The target is the urease accessory protein UreE from Verminephrobacter eiseniae, a member of a family that helps deliver nickel to urease. The sequence used here may represent just one domain.

Target sequence: MLTVSRLIPRGQGLAPVLRQRASTVELDWELRQKSRLSATDSAGRALGIFLPRGTRLRGGDMLVAEDGSLVRVLATPQPVLLISACPKHGSPFDLTRAAYHLGNRHVPIELQPDHLKIEPDPVLADMLRALHLIVQADNLPFEPEGGAYAAGQGGGHGPHGQHTHPHH

Starting binder, a 69-residue minibinder: GESELTPAEAEIFDLELEKGDRRAAYEAYLRQKKAGKLADFAPEMRAYIELLMEIYEKKARANGELPQN

This is the structural model for those sequences.
């Protein structure tokens, strides 16, 4: 088993040839939330991934194995709901409102300029359609927004979210 | 062939990636470091090569292939 304990976010600063020649590991959103997991890369190697607690993987991240070899993370397509404004009667503000309501429910949301993605949920789909949004099932990569505290102030705010801001 | 590596980077990474010759890559790295050419590397490229050379150096010293410090 090849140990992986280092990460270069999105491979930033690496020459494209290094990213292109790297093996790959395909992970869905649930697995990418883990900082410690086992996986198999595209070369058939068993990986033991042991990153600092609270680290979350994104598509395009470059893992650095103990031998210095690189492994590129791919966000594997998974079931999602695509949410868009009604083309006939909607506006961009409809998505803003939807994101607010979903955020109040602590729903992980991928934010895009012209659509949202969430994990499949029939109750949420019904709610969103009642708000006159178009909701379509698809199989796509899912990269939801990080929490407000994840972006450089972290502290003890990792995926467990327990520094307990009780007014959720 | 074609590479998006700078000439300085290519000297080291072609030896490491194409030929699997970490000793030759390490020797090229030392020559470039002495000549001040590592300043021409992008910061993340320099950090990565330094990590690779550190891994090699520790293994080579443990195996008696390089002098101990």
């Amino acid at each position: 088993m090849l140990t992986v304990s280092r990460l270069i976010p999105r491979g930033q600063g690496l020459a494209p040839v290094l990213r292109q020649r790297a093996s790959t590991v395909e992970l869905d959103w649930e697995l990418r939330q883990k900082s410690r997991l086992s996986a198999t890369d595209s070369a058939g190697r068993a990986l033991g991934i042991f990153l600092p607690r609270g680290t979350r993987l994104r598509g395009g991240d470059m893992l650095v194995a103990e031998d210095g070899s690189l492994v590129r993370v791919l966000a594997t397509p998974q079931p999602v709901l695509l949410i868009s404004a009604c083309p006939k009667h909607g506006s961009p503000f409809d998505l803003t409102r939807a994101a607010y309501h979903l955020g109040n429910r602590h729903v992980p949301i991928e934010l895009q300029p012209d659509h949202l993605k969430i994990e499949p949920d029939p109750v949420l789909a019904d709610m969103l359609r009642a708000l006159h949004l178009i909701v379509q099932a698809d199989n796509l990569p899912f990269e939801p927004e990080g929490g407000a505290y994840a972006a450089g102030q972290g502290g003890g705010h990792g995926p467990h979210g327990q520094h307990t801001h009780p007014h959720h | 062939g074609e590479s998006e590596l700078t000439p300085a980077e290519a000297e080291i990474f072609d030896l490491e990636l194409e030929k699997g010759d970490r000793r030759a890559a390490y020797e090229a790295y030392l020559r470039q470091k002495k000549a001040g050419k590592l300043a021409d590397f992008a910061p993340e490229m320099r950090a990565y090569i330094e990590l690779l050379m550190e891994i090699y150096e520790k293994k080579a010293r443990a195996n008696g292939e390089l002098p101990q410090n």

The site combines a loop and helix running from target Q12 to R21 with a patch of strands that includes R6, I8, V64 and L70. Much of it is nonpolar, but it also carries arginines and an acidic turn at E66 and D67.

At the start, binder L5 lies against target A15 and V17, while F13 and L17 of the binder's first helix meet target L18. The binder's third helix runs across the site from E44 to I55. All structures and outcomes below come from prediction and scoring of the interface, not from measurement. Each variant is built on, and compared with, the best design so far, called the reference.

## Variant 1: S3P and E44A

S3P in the binder's N-terminal loop and E44A in its third helix are together slightly favored by the calculation. Binder A44 keeps the glutamate's contact with target G13 but no longer reaches Q12. Binder position 3 exchanges a faint contact with target V17 for equally faint ones with A15 and P16. These shifts do not clearly explain the gain. Both mutations enter the reference.

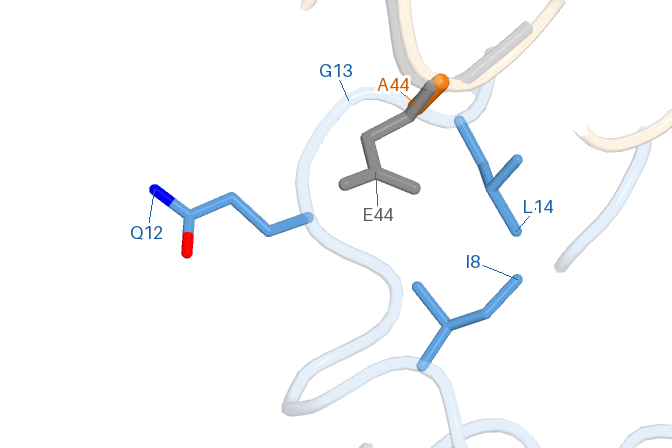
E44A near target I8, Q12, G13 and L14, with the old side chain gray, the new one orange and target residues blue. In every panel, a dashed line is a polar contact in that particular model; some don't hold up in repeat predictions, and the text doesn't count them.

## Variant 2: E16F

E16F, in the first helix, is predicted to improve binding. The glutamate has no stable partner, and the phenylalanine only grazes target D67. Meanwhile, binder L17, E18 and I55 lose their respective interactions with target L18, R21 and D67. The contacts give no clear reason, though removing a negative charge near the acidic turn may help. F16 is carried forward.

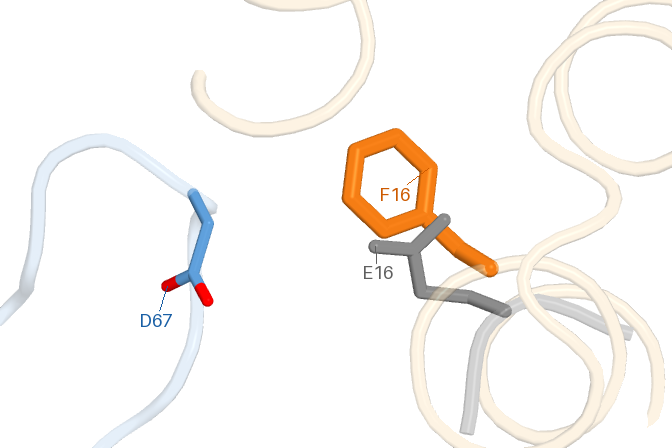
E16F beside target D67, with the old binder laid onto the new pose.

## Variant 3: E2P and M45H

Combining E2P in the N-terminal loop with M45H in the third helix leaves the score essentially unchanged. Binder H45 stays against target L14 and A15, gives up the methionine's contact with L18, and hydrogen bonds to the backbone of G13 and A15. Binder P2 still meets target P16 but cannot make the glutamate's salt bridge to R19. A gain and a loss may cancel, or both may be minor. Neither mutation is kept here.

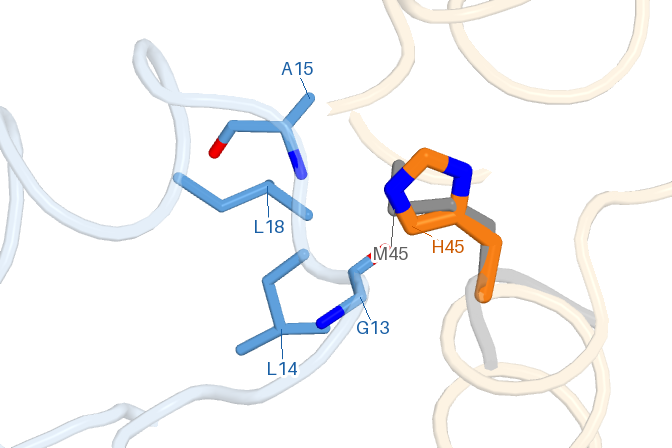
M45H among target G13, L14, A15 and L18.

## Variant 4: E2P and R22K

E2P paired with R22K, in the second helix, is neutral in the calculation. Binder position 2 now loses its hold on both target P16 and R19, while K22 skims target D67 as the arginine does. Binder E4 meets target P16 and binder E54 forms a salt bridge with target R6, which may compensate. The reference stands.

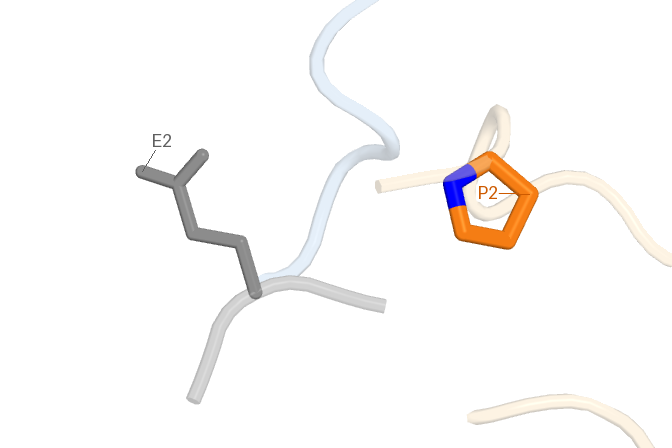
E2P with the old binder laid onto the new pose and no target residue close enough to draw.

## Variant 5: E54D

With E54D in the third helix, predicted binding stays about the same. The glutamate only brushes target R6, and the shorter aspartate has no lasting contact, so there appears to be little to lose. E54 is retained.

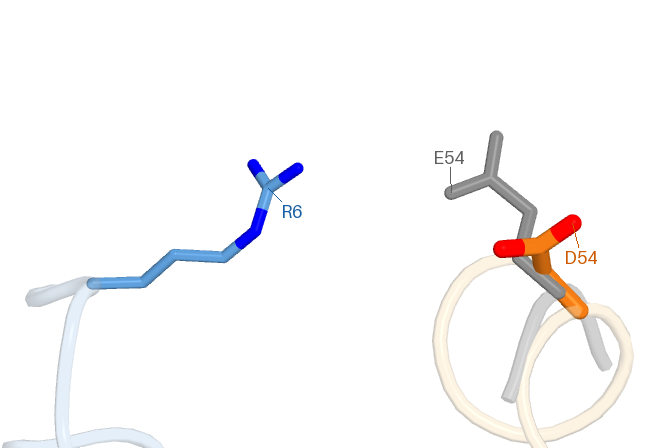
E54D near target R6.

## Variant 6: E2P and E4P

The loop mutations E2P and E4P score level with the reference. Binder position 2 moves from target P16 and R19 to L14, and position 4 remains at the fringe of target A15. Proline restricts the backbone, yet this end of the binder seems to accommodate it by rearranging. The pair is set aside.

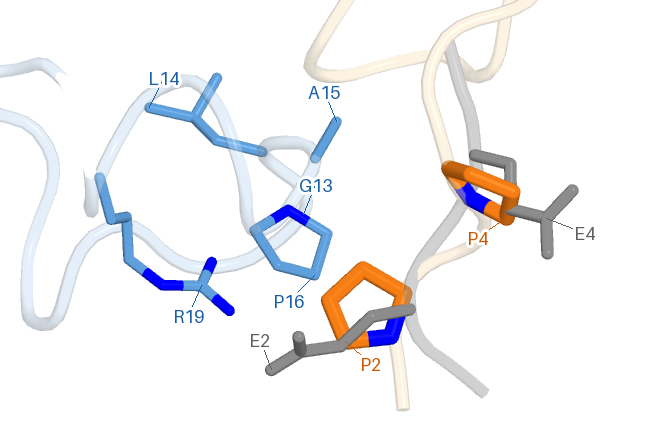
E2P and E4P alongside target G13, L14, A15, P16 and R19.

## Variant 7: Y48F and L51A

The modelled interface deteriorates with Y48F and L51A, both in the third helix. Without the hydroxyl, binder residue 48 loses its hydrogen bond to the backbone of target G68, although the ring adds contacts with I8 and V64. Binder A51 still meets target R6 and V64, but has less nonpolar surface to offer than leucine. Binder E2 also leaves target P16 and R19. The cost cannot be assigned to either mutation, and neither is kept.

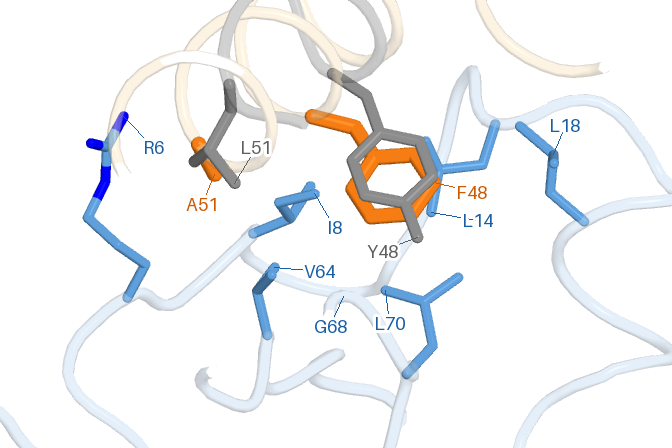
Y48F and L51A against target R6, I8, L14, L18, V64, G68 and L70.

## Variant 8: M45H and Y48L

The modelled interaction gets stronger with M45H and Y48L, about a turn apart on the third helix. Binder H45 lies against target L14 and A15 and hydrogen bonds to the A15 backbone, an interaction the methionine lacks. Binder L48 rests on target I8 and L70, giving up the tyrosine's contacts with L14 and L18 and its hydrogen bond to G68.

Elsewhere, binder L5 gains target L18, binder F16 gains target G68, and binder L17 gains target L70. A smaller residue at 48 may let these neighbors settle closer. M45H is neutral alongside E2P, which suggests a role for the leucine or the combination without isolating either. Both mutations join the reference.

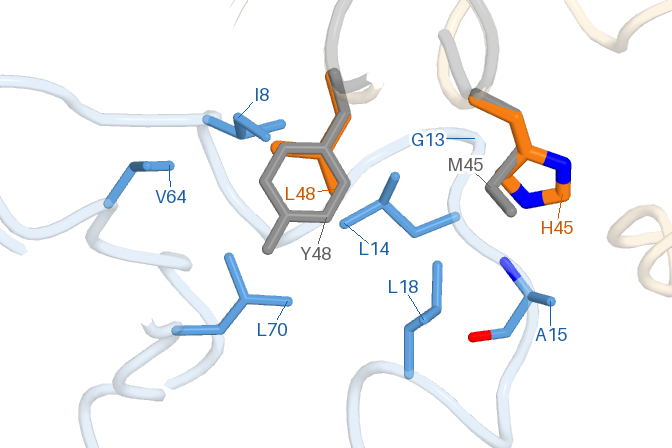
Y48L and M45H with target I8, G13, L14, A15, L18, V64 and L70.

## Variant 9: E4P and R22K

E4P with R22K makes no appreciable difference to the score. Binder P4 stays in glancing contact with target A15, and binder K22 preserves the arginine's hydrogen bond to the backbone of target D67. Each replacement apparently does the job of its predecessor, and the reference is unchanged.

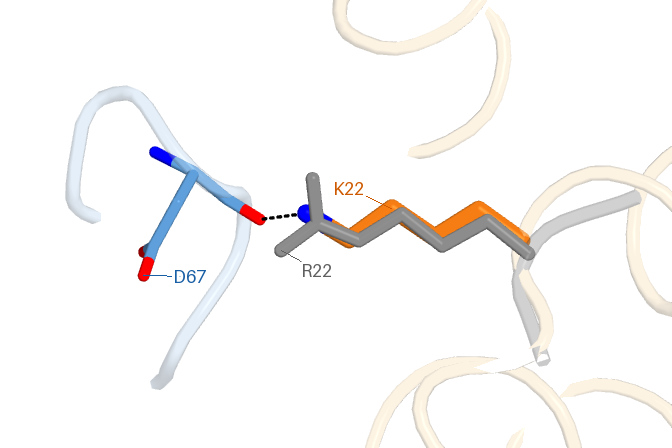
R22K next to target D67.

## Variant 10: H45W and I55Y

H45W and I55Y, both in the third helix, are strongly disfavored by the calculation. In the reference, binder H45 fits against target L14 and A15, and binder I55 lightly borders target A65 through G68. The variant cannot be placed reliably on the target, so its contacts cannot be interpreted. The larger rings may simply not fit, and both are dropped.

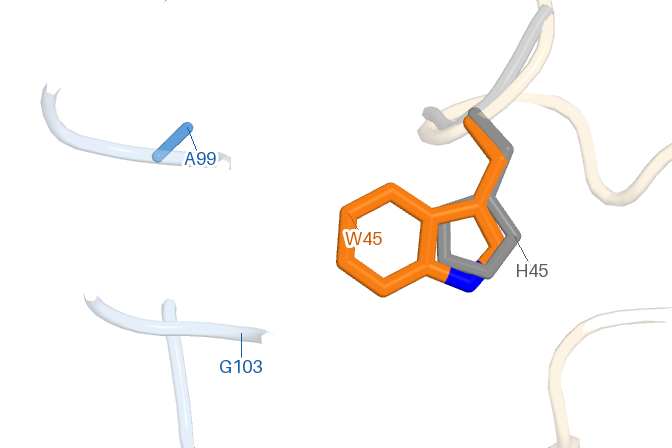
H45W with target A99 and G103, the old binder laid onto the new pose.

## Variant 11: P3L

Predicted binding holds steady with P3L in the N-terminal loop. The proline's contact with target G13 gives way to marginal ones with L14, A15 and P16. The leucine seems to find no pocket for its extra nonpolar surface, and P3 stays.

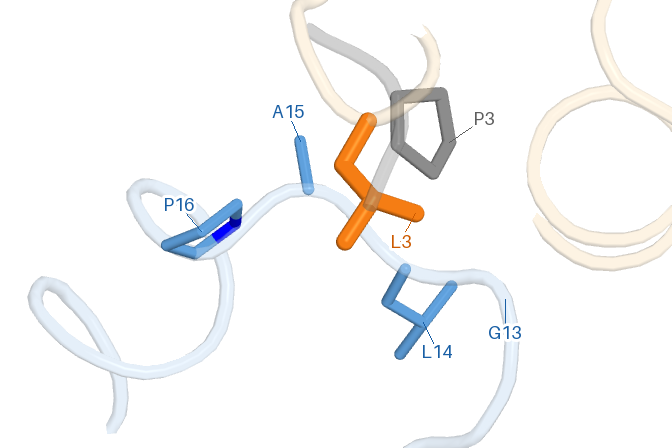
P3L near target G13, L14, A15 and P16.

## Variant 12: E2V and L5I

The loop pair E2V and L5I is inferior by the score. Binder V2 keeps target P16 but loses the salt bridge to R19. Whereas binder L5 sits against target A15, V17 and L18, isoleucine only grazes the first two. Since other variants lose that salt bridge without penalty, the likelier cause is isoleucine, whose branch near the backbone may fit poorly here. Neither mutation is adopted.

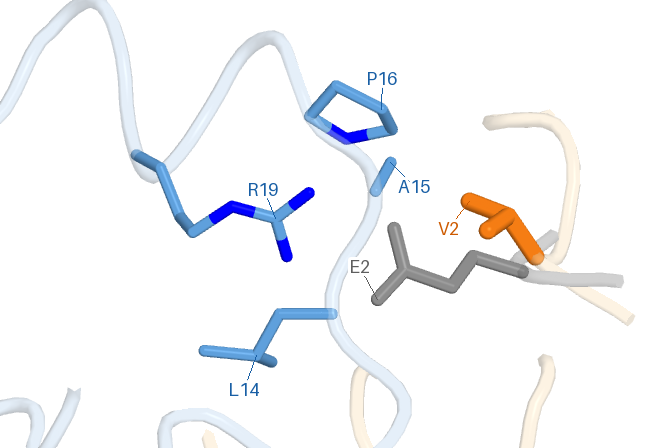
E2V beside target L14, A15, P16 and R19.

## Variant 13: I55K

On its own, I55K is predicted to impair binding. A lysine might seem suited to the target's acidic turn, but it only brushes E66 and forms no salt bridge. Binder F16, L17 and L51 also lose their respective contacts with target G68, L70 and V64. Despite its light direct contact, isoleucine may therefore support the surrounding nonpolar interface. It remains in the reference.

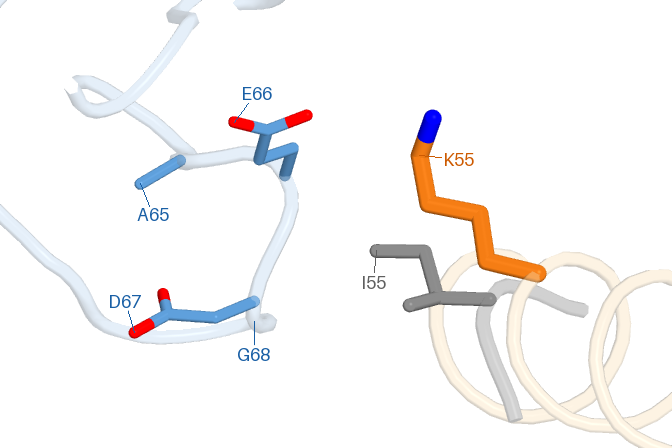
I55K by target A65, E66, D67 and G68.

## Variant 14: E4I and E18D

E4I in the loop and E18D in the first helix leave the modelled interface about as good as before. Binder I4 remains peripheral to target A15. Binder D18 forms a salt bridge with target R21, which the glutamate hardly reaches. Such ion pairs often contribute little when exposed to water, which may apply here. The mutations are not carried forward.

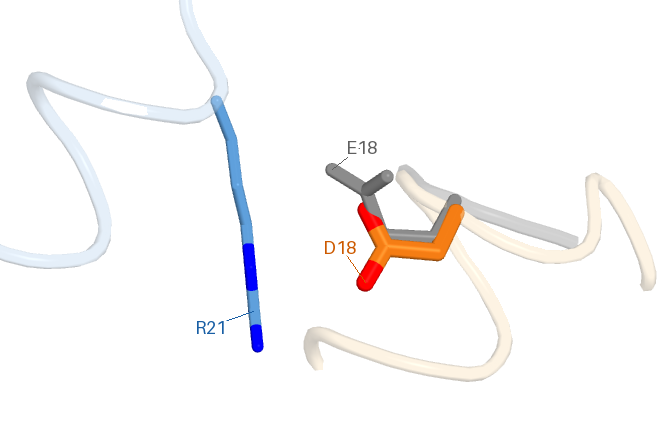
E18D with target R21.

## Variant 15: L5F and I55Y

With L5F in the loop and I55Y in the third helix, the modelled interaction gets weaker. Binder F5 meets target A15, V17 and L18 just as leucine does, and binder Y55 engages target A65 and E66 more fully than isoleucine. These contacts do not explain the decline. Binder L17 does leave target L70, so the added bulk may disturb the fit elsewhere. The reference keeps L5 and I55.

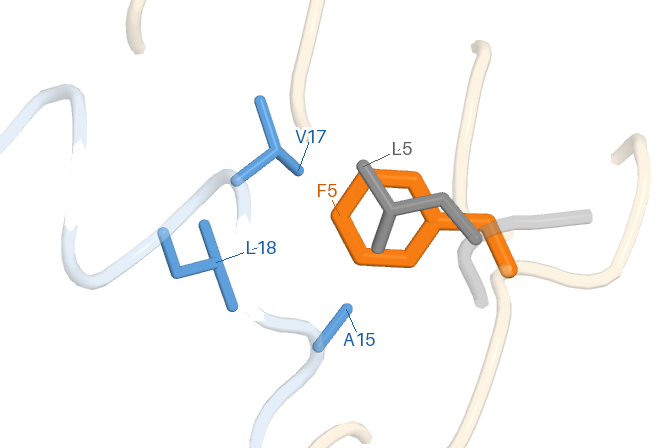
L5F against target A15, V17 and L18.

## Variant 16: E2Y and L17T

The calculation disfavors E2Y in the loop combined with L17T in the first helix. Binder Y2 spreads over target Q12, G13, P16 and R19, with a hydrogen bond to R19 replacing the salt bridge. Binder T17 loses the leucine's contact with target L70 and only skirts R21 and G68. A short, polar side chain beside the nonpolar patch is a plausible cause, though it is not tested alone. Both mutations are discarded.

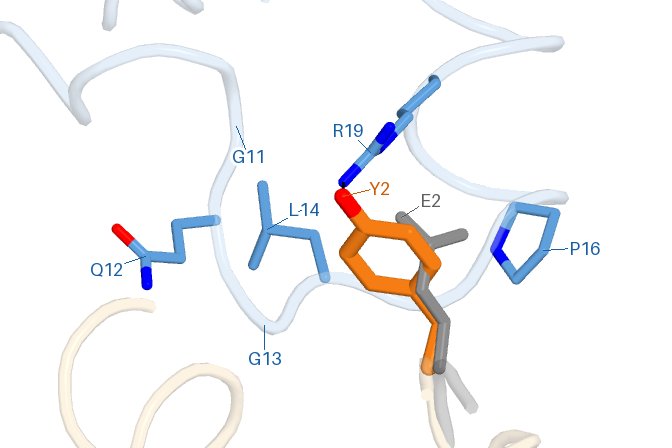
E2Y among target G11, Q12, G13, L14, P16 and R19.

## Variant 17: L48Y and I55K

L48Y together with I55K is far inferior by the score. Binder Y48 recovers its hydrogen bond to the backbone of target G68 and adds L18 and V64 to the leucine's contacts, while binder K55 leans on target E66. As with I55K alone, binder F16, L17 and L51 lose their partners G68, L70 and V64 on the target. The larger drop suggests that tyrosine adds a cost in this setting, even though it touches more of the target. The reference is retained.

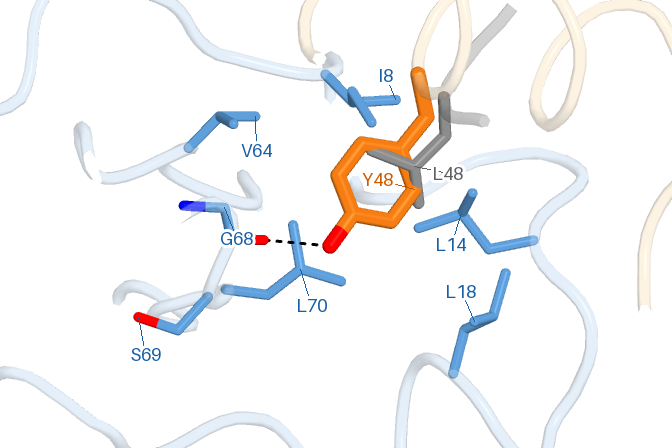
L48Y amid target I8, L14, L18, V64, G68, S69 and L70.

## Variant 18: R22K

R22K alone has no evident effect on predicted binding. Both side chains are long, positively charged donors, and both hydrogen bond to the backbone of target D67. They appear interchangeable, and the arginine stays.

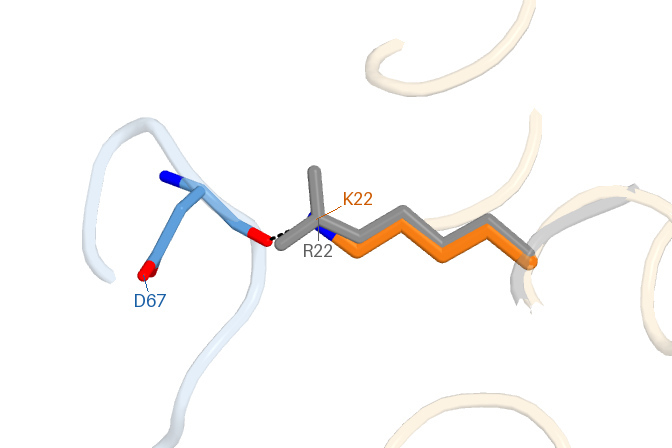
R22K beside target D67.

## Variant 19: H45N

H45N, in the third helix, causes the modelled interface to deteriorate. Asparagine preserves the hydrogen bond to the backbone of target A15 but loses the ring's close fit against L14 and A15. The hydrogen bond alone therefore seems insufficient, and H45 is kept.

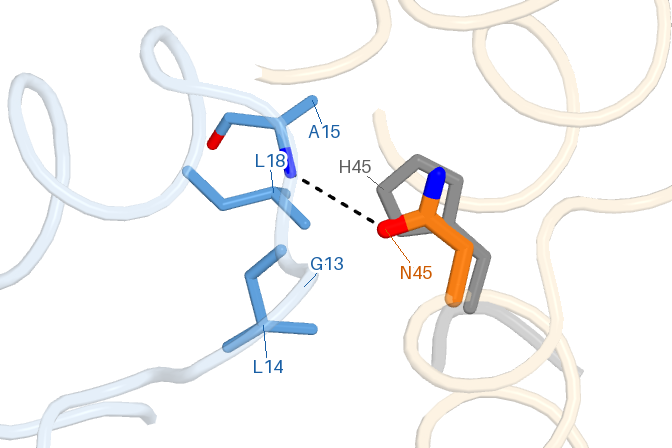
H45N with target G13, L14, A15 and L18.

## The best design

Variant 8 is the best overall and is far superior to the starting binder by the score. It carries S3P, E16F, E44A, M45H and Y48L, and its interface is predicted with confidence.

Final sequence: GEPELTPAEAEIFDLFLEKGDRRAAYEAYLRQKKAGKLADFAPAHRALIELLMEIYEKKARANGELPQN

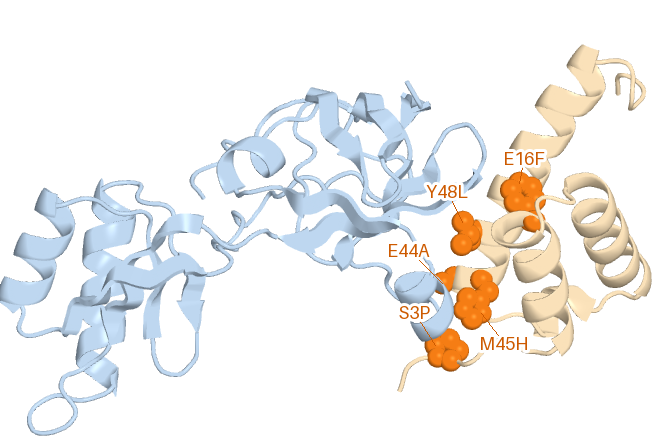
The whole final complex, with the target pale blue, the binder pale orange and side chains that differ from the start as orange spheres.

## What this target wants from a binder

The predictions favor a closely fitted nonpolar surface, supplemented by hydrogen bonds to the target's backbone. At its center is the binder pair H45 and L48. Histidine offers both a ring and a hydrogen bond to the target loop at L14 and A15, while leucine covers target I8 and L70.

Around that pair, binder L5 and F13 cover the target helix near L18, and binder L17, L51 and L52 lie over the strands. Phenylalanine is favored over glutamate at binder position 16, and isoleucine over lysine at 55. Position 22 can use arginine or lysine to reach the backbone of target D67. Binder F13 and L52 are never varied, so their roles rest on modelled contacts alone.

The calculation argues directly against asparagine at binder position 45 and lysine at 55. Paired mutations also cast doubt on tryptophan at 45, aromatic residues at 48, tyrosine at 55, and replacing the leucines at 5, 17 or 51. Positions 3, 4, 18 and 54 tolerate the changes tried, and extra salt bridges to target R21 bring no evident predicted benefit. Across the series, a side chain that lets its neighbors fit appears to be worth more than one that merely touches more of the target.